# Substitutions in a minibinder against a ubiquinone biosynthesis O-methyltransferase

Our target was a bacterial ubiquinone biosynthesis O-methyltransferase.

Target sequence: MDNNKVEELAFRIVGDMGGAFTMALGYIGDRLGIFKAMEGAGLLTSLELAEKTKLNERYVREWAKAMVAAEYLDYDPSSDRYIMTDEQACVLANEDSQMFVGGAFHFTTPTILNVRKIMDAFRNGGGISYSDIGEEIPEAIERFFRPGYVHFLAMDWLNTVPGLTVKLEEGVNIADIGCGCGQSSVAIAKAFPKSKVLGIDYHGSSIDRAKKLAASNGLTNIEFLEAFASAIPEKNFYDLICTLDCIHDMADPLSTLKVIREALTDNGTLFWSEPNASDNPLDCRNPVGKTFSSLSPFHCLTVSLAHCGSGLGTIIGESGARKLAEEAGYSCFEKLSIENPFNQFFALRR

Starting minibinder: GREERYKLLSSSFFVFHFYINEIRKHGDMNDPEIQRQTREEIRKMNETLERLGFPLITYEDFLEFFDSDAALRRFRREVREHIAETS

Predicted starting complex, target first:
């Protein structure tokens, strides 16, 4: 019996418990508009903050103390006042920031509330369908990935594929499979107005939101299709197909990759992102790997199994993605040199 | 090597792009203080470009990047292509 190992695990669990409650309070701060009310407001007493947000002062006071303990807020003990600094606001309040993570709060808490249903899946198999996990989860996923799509997808990520963005600027056909609420599709269509974008997703309410997003941006080079990926309408047609953080959720990833391969032009590119983690659990002993491994039974795995899918889980890793690409018949597989804490990226050629 | 040079470009560009987006939202390019901050950010980017062996950018280049994401994307593409060709 190694007492140091026992104590280390016990203290790690205490840290994890603090994290769980902090994320729940972050959800409250995000959804009730407390973080946004503090952006640029300077030093506030808990009473001033409660009045500003029209919330109960006693709960706001406890919330604020917990946020100071988490280092999400600063505190001045001489005046008993709380402040969100500009740096904290970029992360917690400013939706347009490259560093915004409010989507993480919005996703985590509602997802964990399904724990009792997931216990049933542990006993009996099956899962929770995407339509049954609640409308809040798709919205939260959109918010989580939006900073990357708005700020980096066209500007940086696609630029890492040699010759690609020149083709997109000249005008080509593009498909975005698993487009969700349309943030990635809209970002591409805005950046490359001579290209034509087709966003495909089977989730109808997400497609409805994607259409509204495109219309609000005045875009005429984009369309959306509520369908499975297998319904992609053309063969040898798209010079770019994107699958962003979605292949691991699909019921039949290999079949999807084969359909995509046939839809690409001879020189077309599949741009494919997955969680930035290894498929070896020992290599997931880091914050990102821990996060993606633990959320998989709550979301990615259960959605796949609810539709009688393969159940790949959240993390397929570079080696898993390479194996799938080879089985699907792609001639080239490249892991792209993109610095991103949450995702890794692959370029595949037909 | 090539990967180190890609990382150097990525970190420098992240700061540069963040600055551009911040002054698009909150800055006034006619404000002398913003102009001084901008010259400092250009200087920092030029330190990276010099280390990569790529031509330096001017204040006029910055104004083009500020006004056009397409120009900024092209600039990043050209530096990245330069790294690939010289590594």
């Amino acid at each position: 019996m190694d007492n140091n190992k026992v104590e280390e695990l016990a203290f790690r669990i205490v840290g994890d418990m603090g994290g769980a409650f902090t994320m729940a309070l972050g959800y409250i701060g995000d959804r009730l508009g407390i973080f946004k009310a503090m952006e640029g407001a300077g030093l506030l007493t808990s009473l001033e903050l409660a009045e500003k947000t029209k919330l109960n002062e006693r709960y706001v006071r406890e919330w604020a103390k917990a946020m100071v303990a988490a280092e999400y807020l600063d505190y001045d003990p001489s005046s008993d006042r709380y402040i969100m600094t500009d740096e904290q606001a970029c992360v917690l309040a400013n939706e347009d920031s490259q560093m915004f993570v409010g989507g993480a709060f919005h996703f985590t808490t509602p997802t964990i509330l399904n724990v009792r249903k997931i216990m049933d899946a542990f006993r009996n198999g099956g899962g929770i369908s995407y339509s049954d996990i609640g409308e809040e989860i798709p919205e939260a996923i959109e918010r989580f990935f939006r900073p990357g799509y708005v700020h980096f997808l066209a500007m940086d990520w696609l630029n890492t594929v040699p010759g690609l963005t020149v083709k997109l600027e000249e005008g080509v056909n593009i498909a975005d499979i698993g487009c969700g609420c349309g943030q990635s599709s809209v970002a591409i269509a805005k950046a490359f107005p001579k290209s034509k974008v087709l966003g495909i997703d089977y989730h109808g309410s997400s497609i409805d939101r994607a259409k509204k997003l495109a219309a609000s941006n005045g875009l005429t080079n984009i369309e959306f299709l509520e369908a499975f990926a297998s319904a992609i309408p053309e063969k040898n047609f798209y010079d770019l197909i994107c699958t962003l953080d979605c292949i691991h959720d699909m019921a039949d990833p290999l079949s999807t990759l084969k359909v995509i391969r046939e839809a690409l032009t001879d020189n077309g590119t599949l741009f494919w992102s997955e969680p930035n983690a290894s498929d070896n659990p020992l290599d997931c002993r880091n914050p990102v790997g821990k996060t993606f491994s633990s959320l998989s039974p709550f979301h990615c795995l259960t959605v796949s199994l609810a539709h009688c899918g393969s159940g790949l889980g959240t993390i397929i890793g570079e080696s898993g993605a390479r194996k799938l690409a080879e089985e699907a018949g792609y001639s080239c597989f490249e892991k792209l040199s993109i610095e991103n804490p949450f995702n890794q990226f692959f370029a595949l050629r037909r | 090597g090539r990967e180190e040079r890609y990382k150097l470009l990525s970190s420098s560009f992240f700061v540069f792009h963040f600055y551009i987006n911040e002054i698009r939202k909150h800055g006034d390019m006619n404000d002398p203080e913003i102009q001084r901050q901008t010259r400092e950010e250009i200087r920092k980017m030029n330190e990276t470009l010099e280390r990569l062996g790529f031509p330096l950018i001017t204040y006029e280049d910055f104004l083009e990047f500020f006004d056009s994401d397409a120009a900024l994307r092209r600039f990043r593409r050209e530096v990245r292509e330069h790294i690939a060709e010289t590594s």

Every structure and outcome I describe was computed from a predicted binding interface, and none was measured.

## Trial 1: N30D

We began with N30D, which left predicted binding essentially unchanged. The binder's Asn30 sat in a loop with no steady contact with the target, and aspartate made none either. The added negative charge was probably too far from the interface to matter. The starting design remained our baseline, the best design so far.

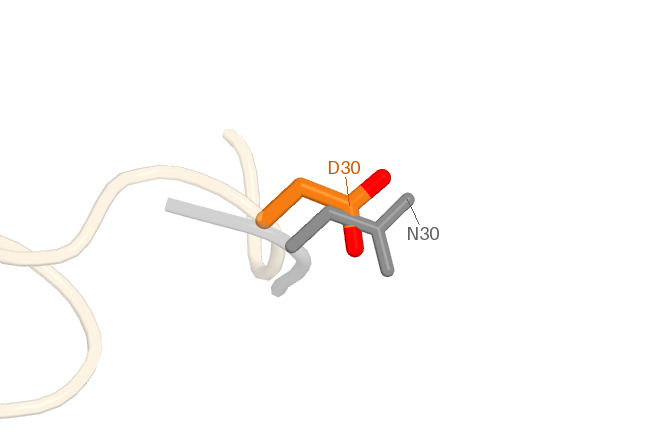
N30D, with the old side chain in gray and the new one in orange; target residues, blue in close-ups, are too distant to appear here. These views use one predicted model apiece and draw its polar contacts as dashes; the text follows the consensus of the predictions, so the two can differ.

## Trial 2: R77K

With R77K, predicted affinity fell. Arg77, on the binder's fourth helix, had hydrogen-bonded to the target's Thr165, rested against Val166 and formed a salt bridge with Glu169. Lysine gave all of that up and lay against the target's Asn159.

Notice that the positive charge was preserved. What went missing was arginine's reach and its broad guanidinium group, which may have been needed to engage these neighbours together. The baseline kept Arg77.

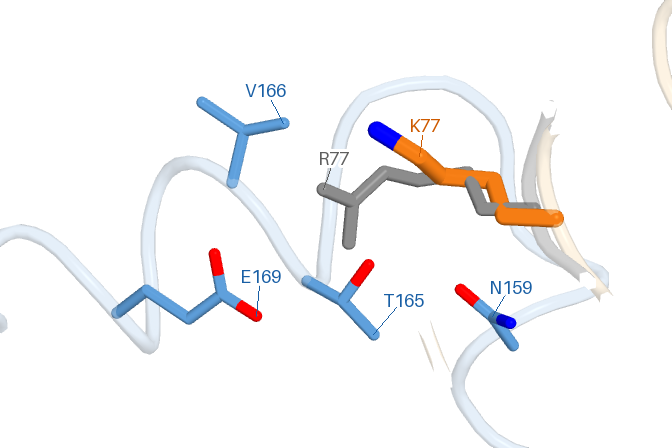
R77K beside target residues Asn159, Thr165, Val166 and Glu169.

## Trial 3: F13M

F13M, on the binder's first helix, scored above the baseline. Phe13 had leaned on the target's Met155, whereas methionine found no lasting partner. Elsewhere, though, binder Asn21 gained a hydrogen bond to target Gln98, and binder Arg76 settled against Met155.

One reading is that exchanging a rigid ring for a flexible chain let the surrounding residues fit better. Met13 was carried forward in the new baseline.

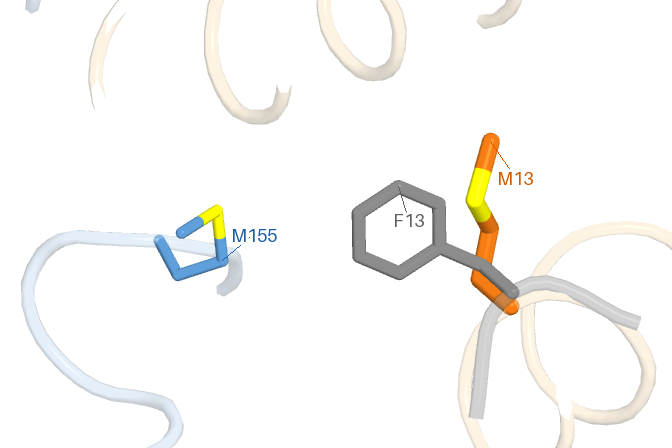
F13M with the target's Met155.

## Trial 4: R77Q

Next came R77Q, and predicted binding was greatly reduced. Glutamine kept the hydrogen bond to target Thr165 but lost the contact with Val166 and the salt bridge to Glu169. The binder's Arg74 paired with Glu169 instead, without rescuing the design. So a neutral hydrogen-bonding group seemed insufficient at position 77, just as charge alone had been. The substitution was dropped.

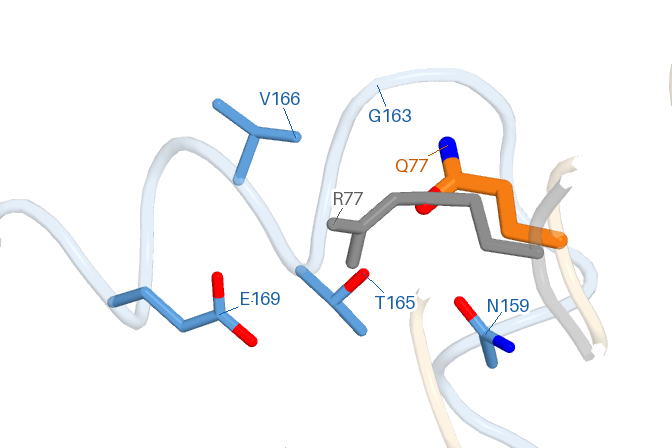
R77Q among target residues Asn159, Gly163, Thr165, Val166 and Glu169.

## Trial 5: S10T/D69L/R73V/R76V

The combination S10T/D69L/R73V/R76V scored far below the baseline. On the first helix, Ser10 had touched target Glu339, while threonine only grazed Asp156. On the fourth, Leu69 met target Ala191, where aspartate had met Met155.

Binder Arg73 had been especially busy. It lay against the target's Met155 and Phe192, formed a salt bridge with Glu169, and hydrogen-bonded to the backbone of Ala191, while its own backbone bonded to Asn159. Valine merely touched Ala154 and Phe192. Binder Val76 stayed against Met155 but lost arginine's salt bridge to target Asp156.

The whole binder also shifted, separating its Glu3 and Tyr6 from target Ser337 and loosening the packing of its Phe18 against Gln98. The lost polar contacts were a plausible cause, but we cannot divide the blame among simultaneous substitutions. None was kept.

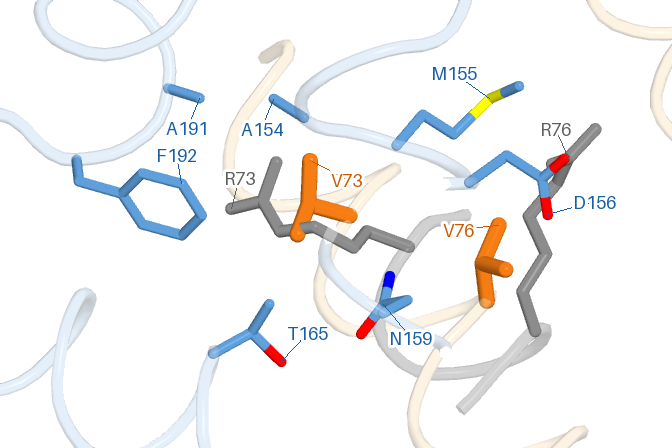
R73V and R76V with target residues including Met155, Asp156, Asn159, Ala191 and Phe192.

## Trial 6: R73M

R73M on its own was predicted to be very harmful. Methionine preserved the packing against target Met155 and Phe192 and the backbone hydrogen bond to Asn159. It even touched Glu169, but could supply neither the salt bridge nor the hydrogen bond to Ala191.

The binder's Tyr6, Ser10 and His17 also lost contacts, and although its Arg74 again picked up Glu169, that did not compensate. I would infer that arginine's charged tip mattered here. The baseline stood.

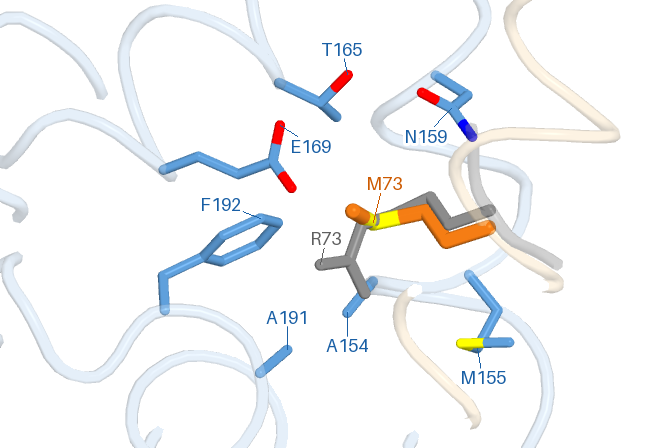
R73M near the target's Met155, Asn159, Glu169, Ala191 and Phe192.

## Trial 7: R80H

Further along the fourth helix, R80H reduced predicted binding. Arginine and histidine both rested on target Thr160, and binder Arg77 gained a contact with target Asn159, so the contacts did not explain the decline. Arg80 stayed.

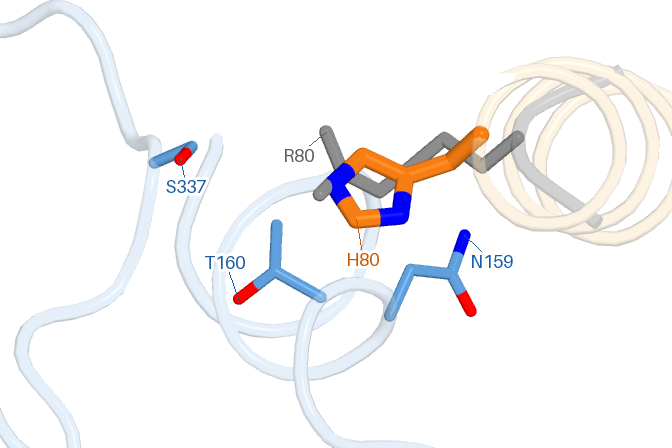
R80H with target residues Asn159, Thr160 and Ser337.

## Trial 8: R80Y

At the same position, R80Y scored below the baseline. Tyrosine kept the contact with target Thr160, extended it to Asn159 and Asp156, and hydrogen-bonded to Asp156. The binder's Phe14, Phe18 and Lys25 gained interactions too. Against that, binder Glu3 lost its hydrogen bond to target Ser337, and binder His17 left target Met155.

New contacts, then, did not guarantee a better prediction. Both replacements at position 80 gave up a dependable positive charge near the acidic Asp156, which might have been their shared cost. Tyrosine was not retained.

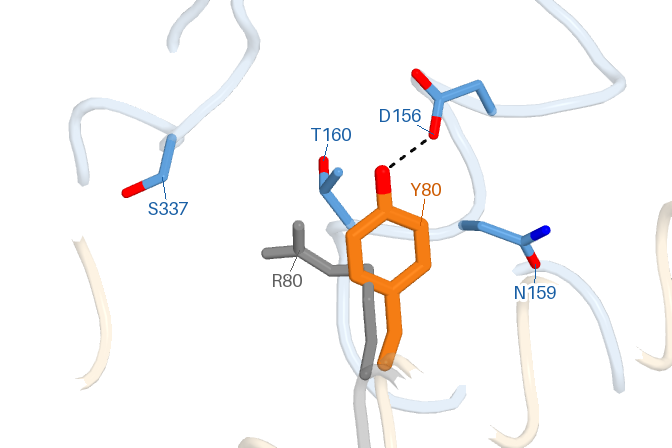
R80Y alongside the target's Asp156, Asn159, Thr160 and Ser337.

## Trial 9: R73L

With R73L, predicted affinity fell sharply. Leucine fitted against the target's Met155, Asn159 and Phe192, but the salt bridge and hydrogen bonds of Arg73 disappeared, and binder Arg76 came away from Met155. As with methionine, covering the hydrophobic part of this site apparently could not make up for neglecting its polar part. The baseline did not change.

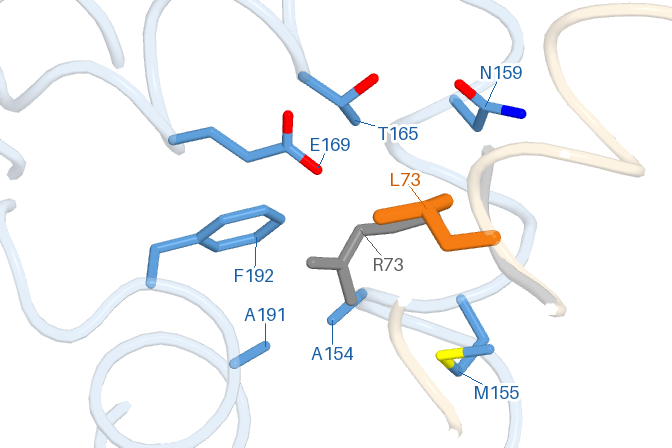
R73L amid target residues including Met155, Asn159, Glu169 and Phe192.

## Trial 10: Y19H

Y19H was predicted to be harmless, though it brought no gain. Neither tyrosine nor histidine held a steady contact with the target. Position 19 belonged to the first helix, but sitting on an interface helix does not necessarily put a side chain in the interface. The baseline kept Tyr19.

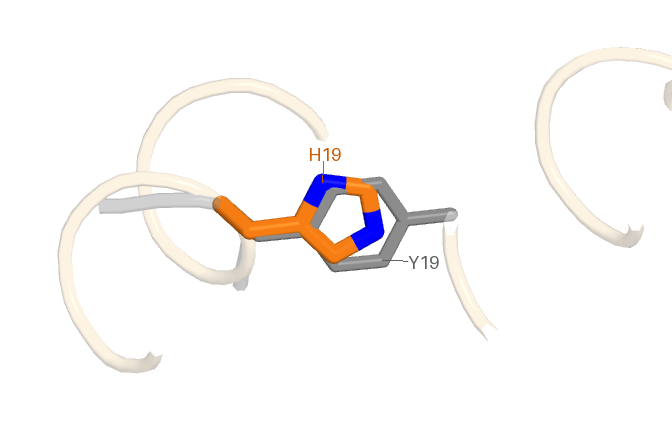
Y19H, with no target residue near enough to be drawn.

## Trial 11: Y6R/V15K/Y19H/D69E

Taken together, Y6R/V15K/Y19H/D69E reduced predicted binding. Binder Arg6 touched target Ser337 as tyrosine had, and binder Glu69 touched target Met155 as aspartate had. Positions 15 and 19 had no stable partners before or after.

Elsewhere, the binder's Arg77 and Arg80 gained contacts, but its Glu3 came close to the target's Glu339. Repulsion between those negative charges could have contributed, although no single substitution could be held responsible. The set was discarded.

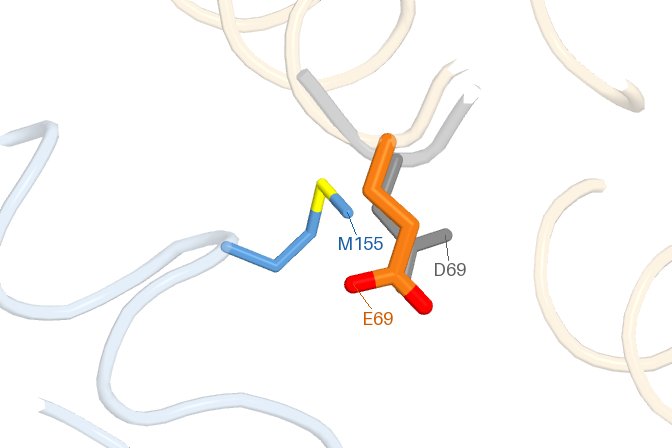
D69E next to the target's Met155.

## Trial 12: R77K

R77K came up again, now on the baseline containing Met13, and predicted affinity fell steeply. Lysine once more traded the target's Thr165, Val166 and Glu169 for Asn159. Contacts gained by binder Arg73 and Arg80 did not offset that. The direction matched trial 2, though the contacts left the larger penalty unexplained. Arg77 remained.

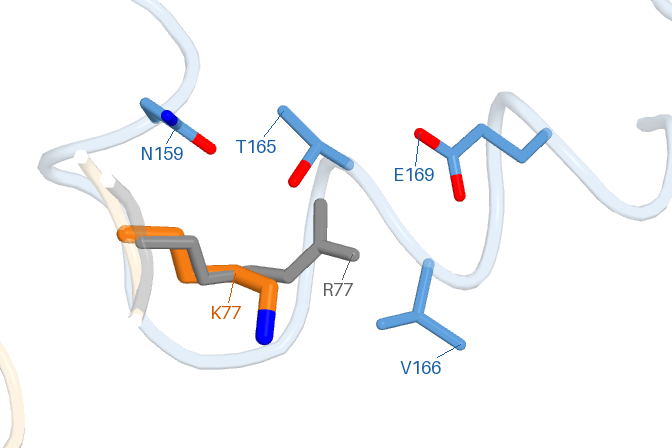
R77K with Asn159, Thr165, Val166 and Glu169 of the target.

## Trial 13: H17Q

On the first helix, H17Q improved predicted binding. Histidine had lain against the target's His151 and Met155, whereas glutamine hydrogen-bonded to the backbone of His151. The bonding around target Gln98 also changed: it gained the backbone of binder Phe14 as a partner and lost binder Asn21 and the Phe18 backbone.

A flexible amide may have suited this stretch of target backbone better than a ring, although the rearrangement could also have contributed. Gln17 joined Met13 in the baseline.

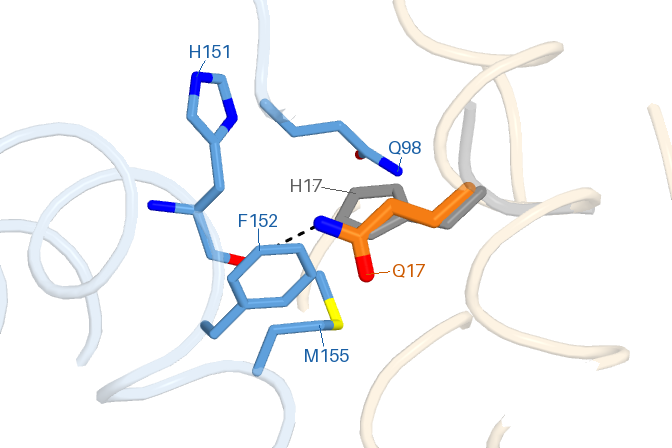
H17Q with target residues Gln98, His151, Phe152 and Met155.

## Trial 15: L9Y/H26N/D69P/R76Y follows trial 14: R73N

Trial 14 was R73N, which scored far below the baseline. The binder could not be placed reliably, so I cannot tell you what asparagine touched. It is shorter than arginine and uncharged, and presumably could not span the site formed by the target's Met155, Glu169, Ala191 and Phe192. The baseline retained Arg73.

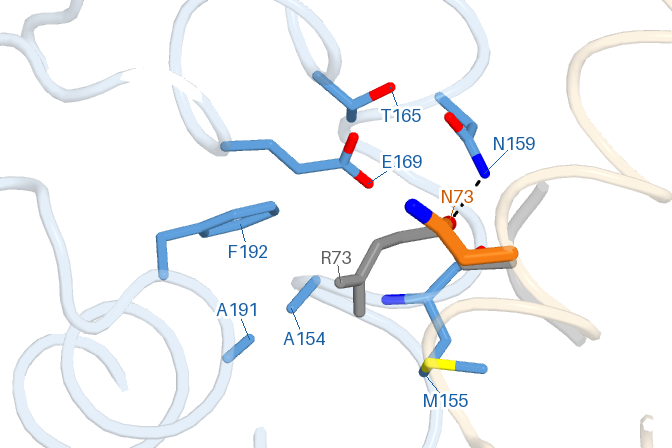
R73N with target residues including Met155, Asn159, Glu169, Ala191 and Phe192.

In trial 15, with L9Y/H26N/D69P/R76Y, predicted affinity rose. Binder Leu9 had lacked a steady partner, but tyrosine reached target Asp156, lying against it and forming a hydrogen bond. Position 26, also on the first helix, stayed out of contact. On the fourth helix, Pro69 only brushed target Met155, where aspartate had packed. Binder Tyr76 held on to Met155 while giving up arginine's packing and salt bridge with Asp156.

Meanwhile, binder Met13 now met target Phe152 and Asp156. The binder's Phe18 regained its backbone bond to Gln98, and its Gln17 lost the bond to His151. Perhaps Tyr9 took over at Asp156 as Arg76 left, but none of these substitutions was tested alone. They were carried forward together.

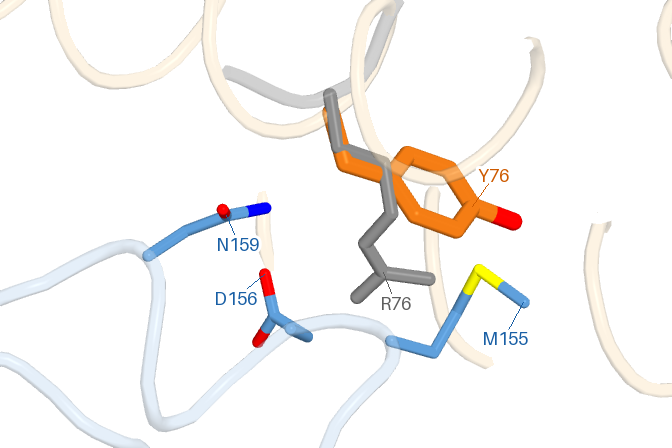
R76Y beside the target's Met155, Asp156 and Asn159.

## The resulting design

The best design came from trial 15 and carried L9Y/F13M/H17Q/H26N/D69P/R76Y. It scored far above the starting design, and its interface was predicted with confidence.

Final sequence: GREERYKLYSSSMFVFQFYINEIRKNGDMNDPEIQRQTREEIRKMNETLERLGFPLITYEDFLEFFDSPAALRRFYREVREHIAETS

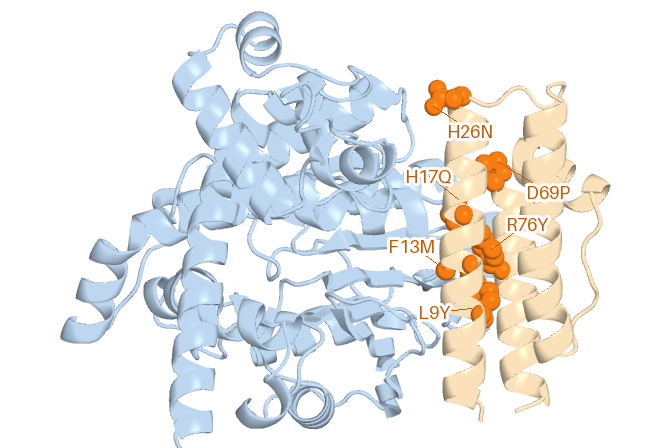
The whole final complex, with the target in pale blue, the binder in pale orange and side chains that differ from the start as orange spheres.

## What the predictions favored

So what did this target want? Above all, the predictions favored arginine at binder positions 73 and 77, where long side chains combined packing and hydrogen bonds with salt bridges to target Glu169. Arginine was also preferred at 80, which ended up paired with target Asp156. Nearby, binder Leu72 and Tyr76 supplied hydrophobic cover for target Met155.

On the first helix, the predictions favored flexible methionine at 13 and glutamine at 17 over the original rings. Tyr9 reached target Asp156, though its support came only as part of a group. The binder's aromatic Phe14 and Phe18 lay against target Gln98 and Met99, and its polar Asn21 bonded to Gln98 and His151, but alternatives at those positions were never tried.

The changes to avoid, by these predictions, were shortening or neutralizing the arginines at 73, 77 and 80. Hydrophobic replacements did not suffice at 73, rings did not at 80, and at 77 even lysine fell short.